Editing a minibinder against a polymerase beta nucleotidyltransferase domain

The target is a polymerase beta nucleotidyltransferase domain-containing protein from Alphaproteobacteria.

Target sequence: MTVWLRAAMAGATANLQTAFLFGSAIDPKAVARDIDIVLVTKEGAGEKGWHAIRDWRDRLAVDFEERFHMPLSAMVVTPSEWAEIDGVVVREREVLI

Starting binder sequence: SKEREKQVEEAVDILRGFPEVNKPVFLLDLLDAYIEAKQNGNETVYFAGLELPLDVFLEVINKFIEIYKKEKDERVDKMIKIVEKRLERARQ

Nothing here has been tested in an experiment; the structures and outcomes are all model predictions.

Is the variant with K23Q, M79F and R86L a stronger binder than the starting design? No, it is predicted to be far weaker. Originally, the binder's Lys23, in a loop, forms salt bridges with the target's Asp34 and Asp36. On binder helix 4, Met79 rests against target Val89, while Arg86 lies against target Trp50, hydrogen-bonds to the backbone of Val76 and pairs with Glu81. The variant cannot be placed reliably, so its contacts are unknown. Losing charges that complement the target's acids is a plausible cause, but no single edit can be blamed.

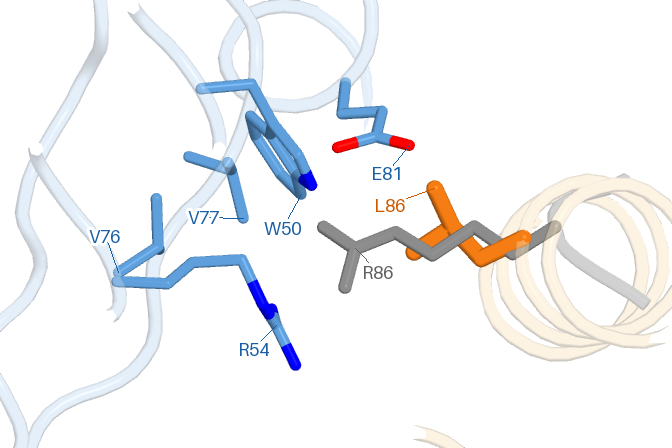
R86L, with the variant laid onto the earlier design's pose, near target Trp50, Arg54, Val76 and Glu81; close-ups show the old side chain gray, the new one orange and target residues blue. Throughout, dashed lines are the polar contacts of just the one model drawn; a bond that most other predictions lack is treated as absent in the text.

What's the verdict on E36D? Favourable: predicted binding improves. The binder's Glu36, on helix 2, has no lasting contact with the target. The shorter Asp36 forms a salt bridge with target Arg54, although it also sits near the like charge of target Asp58. The charge is unchanged, so the gain probably comes from placing the carboxylate better. E36D is carried forward.

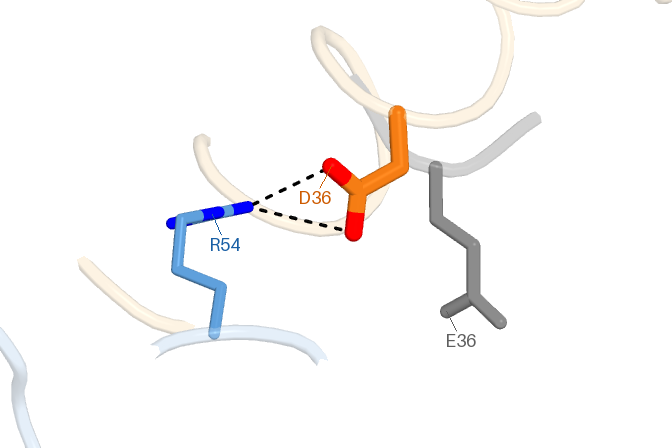
E36D beside target Arg54.

Do K23N, D29F and E74N together weaken the interaction with the target? Yes, the model weakens it greatly. The edits remove the binder's Lys23 salt bridges, put a large ring where Asp29 of helix 2 just grazes target Ser73, and shorten Glu74 of helix 4, which leans on target Val88. No dependable bound structure emerges. As in the first step, Lys23 is lost, which casts suspicion on that edit without isolating it.

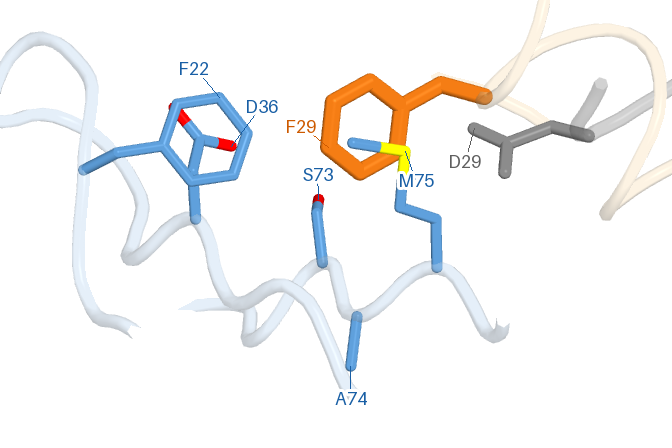
D29F with target Phe22, Asp36, Ser73, Ala74 and Met75.

Is the binder worse after E74S than the best design so far? Yes, it is expected to bind worse. The binder's Glu74 lies against target Val88, whereas serine only brushes it. Glutamate has a short run of carbons before its charged tip, and these probably cover the valine in a way serine cannot.

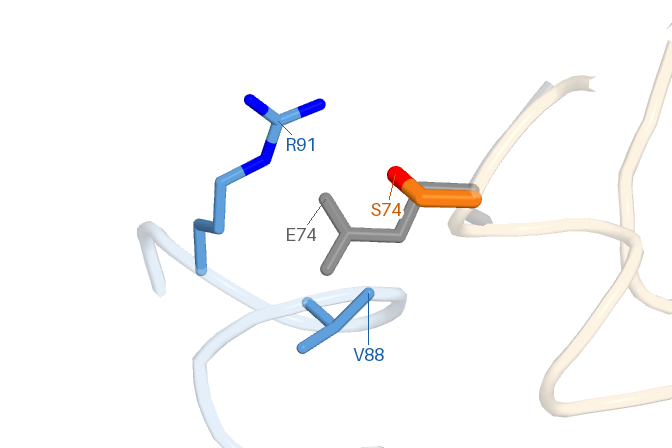
E74S near target Val88 and Arg91.

Does R86Y impair binding to the target? Yes, predicted binding is severely impaired, and the model finds no trustworthy placement. This step changes the binder's Arg86 on its own. Tyrosine might lie against target Trp50, but it cannot form a salt bridge with Glu81 and may not reach the Val76 backbone as arginine does. That combination seems to outweigh arginine's closeness to the like charge of target Arg54. Leucine, tried in the first step, lacks the same abilities.

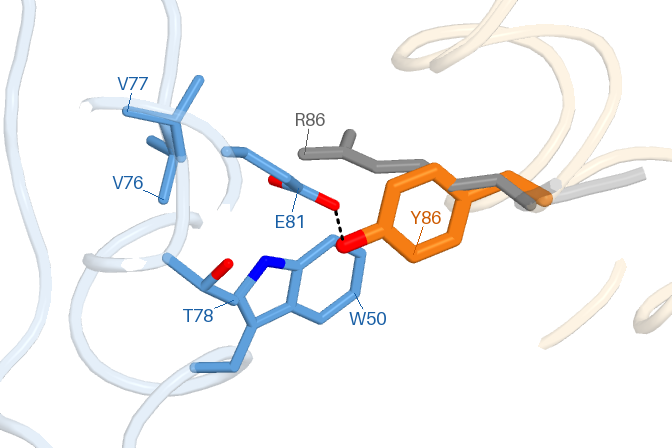
R86Y among target Trp50, Val76, Val77, Thr78 and Glu81.

Does R75K favour binding or disfavour it? Neither, it seems, in the prediction. The binder's Arg75, on helix 4, rests against target Val88 and Val89, and lysine does the same. Valines offer no partner for a side-chain charge, so arginine's particular tip probably matters little here. The best design so far keeps Arg75.

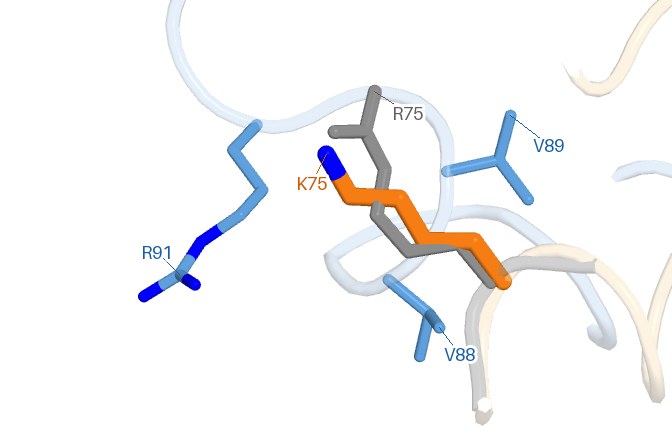
R75K near target Val88, Val89 and Arg91.

Is the I82Y variant a stronger binder than the best design so far? No, it is computed to be much weaker. The binder's Ile82 sits against target Glu81, one turn of helix 4 from Arg86, which pairs with that same glutamate. The variant has no reliable bound structure to inspect, but a tyrosine ring may be too large for this space.

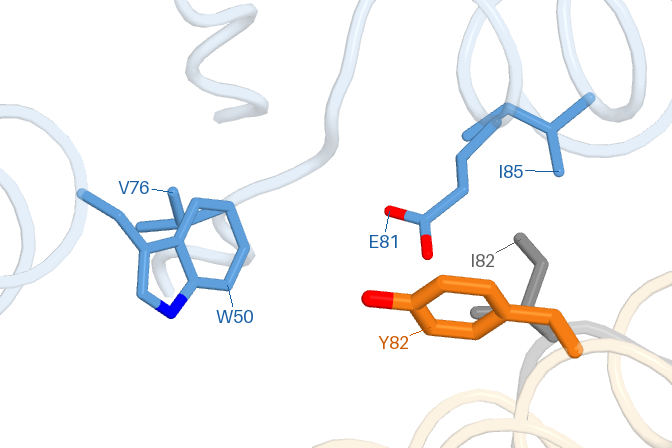
I82Y, with the variant laid onto the earlier design's pose, near target Trp50, Val76, Glu81 and Ile85.

What's the verdict on R75L? Unfavourable, with weaker predicted binding. Where the binder's Arg75 meets target Val88 and Val89, leucine meets Ile85 and Val89. Its neighbours change partners too: binder Lys78 gains contact with target Ile85, and binder Met79 trades target Val89 for Met75. Leucine looks a natural match for valines, but its branched shape may nudge helix 4 into a poorer fit.

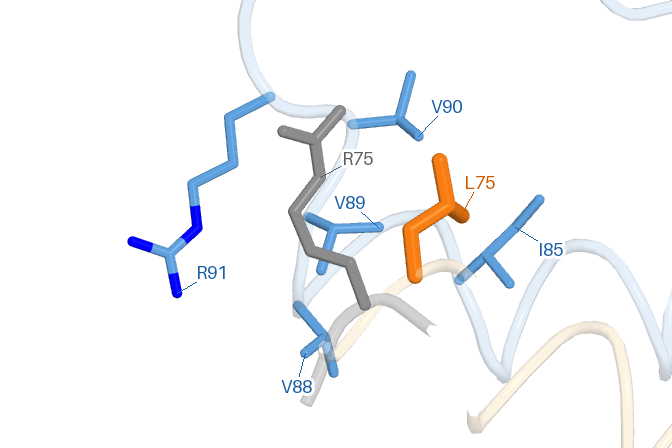
R75L with target Ile85, Val88, Val89, Val90 and Arg91.

Does P24L weaken the interaction with the target? Yes, the modelled interaction weakens. The binder's Pro24, at the start of helix 2, sits against target Val89, which leucine hardly reaches. Binder Val25 gains contact with target Ser73, and binder Lys78 with target Ile85 and Val89, but binder Lys23 loses its salt bridges to target Asp34 and Asp36. Proline restricts the backbone, and that rigidity may be what aims the neighbouring lysine.

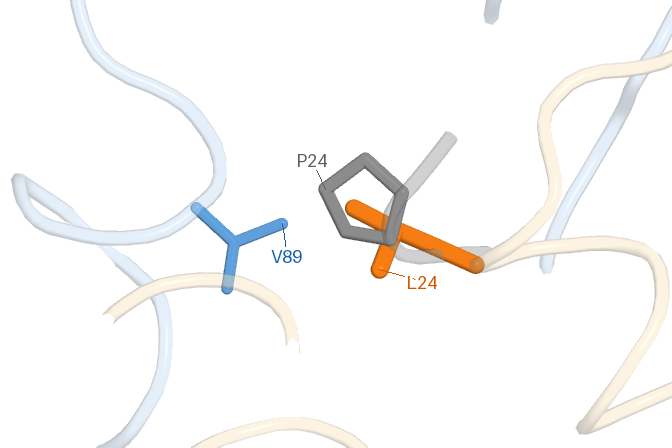
P24L beside target Val89.

Is the binder worse after F26A, R75S and K85R than the best design so far? No, it is predicted to bind better. Binder position 26, on helix 2, makes no steady target contact as either phenylalanine or alanine. Binder Ser75 keeps arginine's contacts with target Val88 and Val89, suggesting that neither length nor charge is required there. On helix 4, binder Lys85 has no regular partner, but Arg85 forms a salt bridge with target Glu84, while binder Lys78 loses its own bridge to that residue. Elsewhere, binder Glu20 settles against target Asp34 and Pro71, binder Asp29 pairs with target Arg57, and binder Asp36 is no longer close to target Asp58. Any of these could help, so the credit belongs to the set, and all three edits are carried forward.

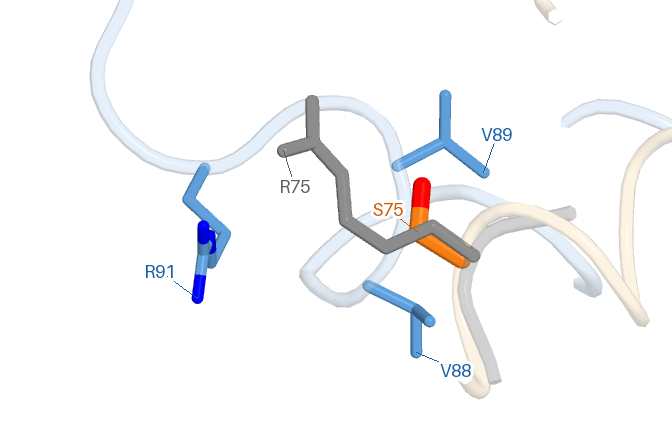
R75S near target Val88, Val89 and Arg91.

Does K78Y impair binding to the target? Yes, computed binding is impaired. The binder's Lys78 now only skims target Glu84, Ile85, Val88 and Val89. Tyrosine presses more firmly on Glu84 and Val88, but binder Asp32 loses its salt bridge to target Arg57, and binder Met79 loses contact with target Met75. The ring may make room for itself at the expense of the wider interface.

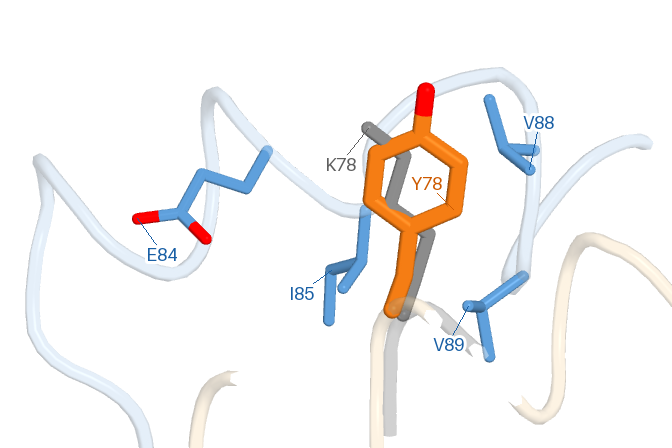
K78Y with target Glu84, Ile85, Val88 and Val89.

Does I82K favour binding or disfavour it? It strongly disfavours it, according to the model, which cannot settle on a bound arrangement. A lysine near target Glu81 might seem to promise a salt bridge, yet it fares badly, as tyrosine did. Both results suggest that the binder's Ile82 fills a snug space suited to a compact, nonpolar side chain.

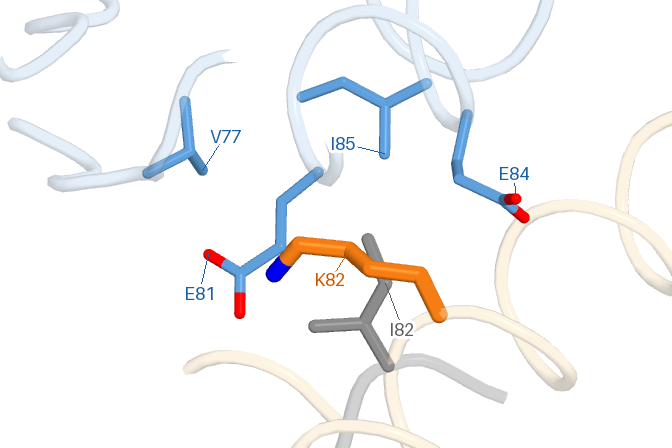
I82K among target Val77, Glu81, Glu84 and Ile85.

Is the D29N variant a stronger binder than the best design so far? Yes, it is predicted to be stronger. The binder's Asp29 forms a salt bridge with target Arg57, and Asn29 replaces this with a hydrogen bond. The contacts alone do not explain the gain. Possibly a neutral amide is easier to bury, or is more comfortable beside the binder's acidic Asp32, which already pairs with Arg57. D29N is carried forward.

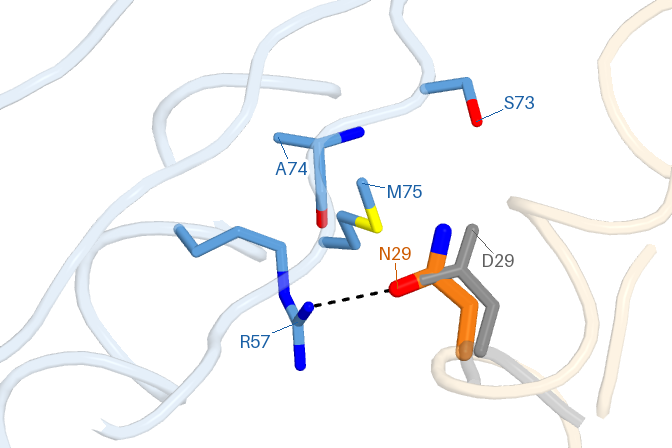
D29N with target Arg57, Ser73, Ala74 and Met75.

What's the verdict on P24N? Very unfavourable, with far weaker predicted binding. By now the binder's Pro24 has no persistent target contact, whereas asparagine reaches target Val89, and binder Val25 gains target Ser73. However, binder Pro19 leaves target Arg33, and binder Lys23 again loses its bridges to target Asp34 and Asp36. Leucine and asparagine break the same bridges despite their different chemistry, which supports the idea that proline holds the preceding loop in shape.

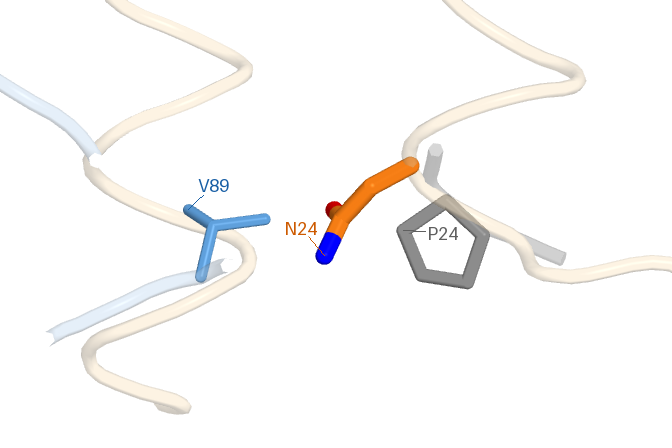
P24N beside target Val89.

Does K78V weaken the interaction with the target? No, the predicted interaction is essentially unaffected. Valine fits against target Glu84, Ile85 and Val89, which the binder's Lys78 touches only lightly, while binder Met79 loses target Met75. These changes may cancel out. The position appears to accept a small branched side chain more readily than a tyrosine ring, and the best design so far keeps Lys78.

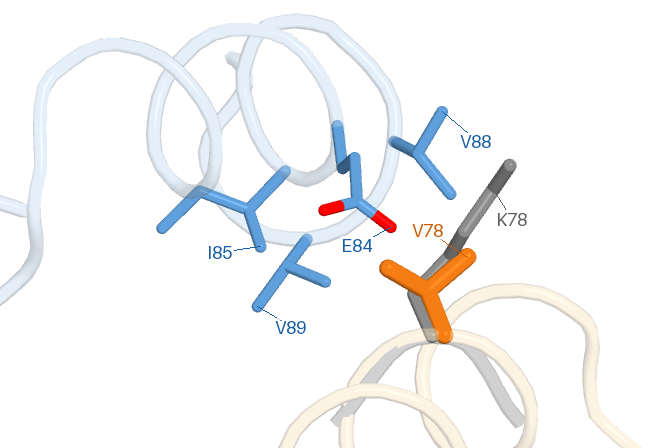
K78V with target Glu84, Ile85, Val88 and Val89.

Is the binder worse after Y68L than the best design so far? Yes, it is expected to bind worse. Binder position 68 is on helix 3, and neither tyrosine nor leucine there makes steady contact with the target. The contacts offer no explanation, though tyrosine may support the binder's own fold.

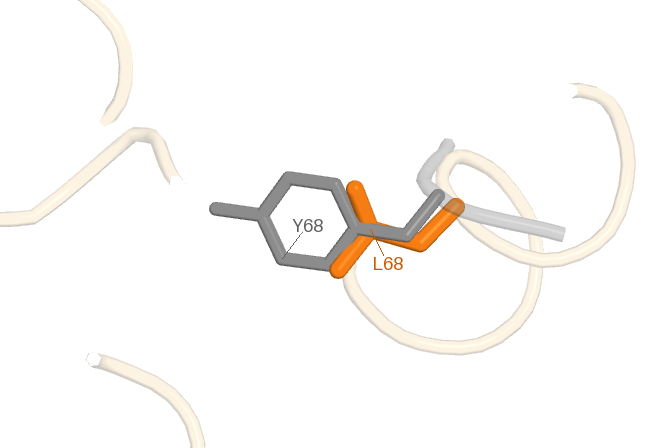
Y68L, with no target residue close enough to be drawn.

The best design overall carries F26A, D29N, E36D, R75S and K85R. It is predicted to bind far better than the starting design, and its interface is modelled with confidence.

Final binder sequence: SKEREKQVEEAVDILRGFPEVNKPVALLNLLDAYIDAKQNGNETVYFAGLELPLDVFLEVINKFIEIYKKEKDESVDKMIKIVERRLERARQ

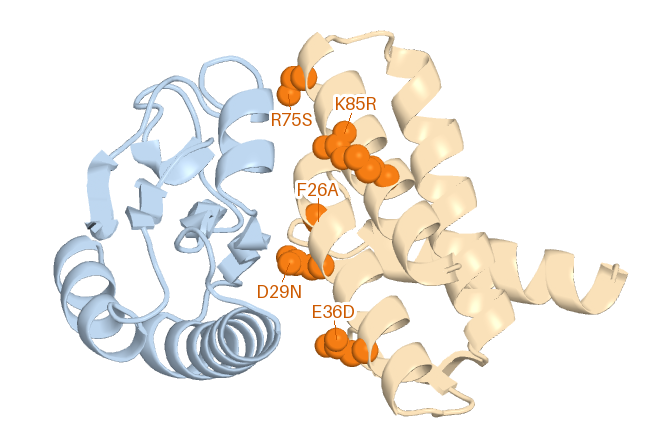
The whole final complex, with the target pale blue, the binder pale orange and side chains that differ from the start as orange spheres.

Against this target, the predictions favour well-placed charges around a nonpolar patch. The target's Asp34 and Asp36 are met by binder Lys23, apparently positioned by Pro24. The target's Arg54 and Arg57 suit short acids at binder positions 32 and 36, with a neutral asparagine at 29. The target's Glu81 and Glu84 are met by arginines at binder positions 86 and 85. Arg86, which also engages target Trp50 and the Val76 backbone, has the clearer evidence, since Arg85 arrives only with other edits.

For the nonpolar contacts, the predicted interface has binder Val25, Leu28 and Met79 covering target Met75, and binder positions 74, 75 and 79 covering target Val88 and Val89. The predictions favour compact isoleucine at binder position 82, glutamate over serine at 74, and keeping Tyr68, while 75 accepts arginine, lysine or, in combination, serine. They argue against tyrosine at 78, 82 or 86, lysine at 82, leucine at 75, and replacing Pro24, where a new local contact can come at the cost of salt bridges next door.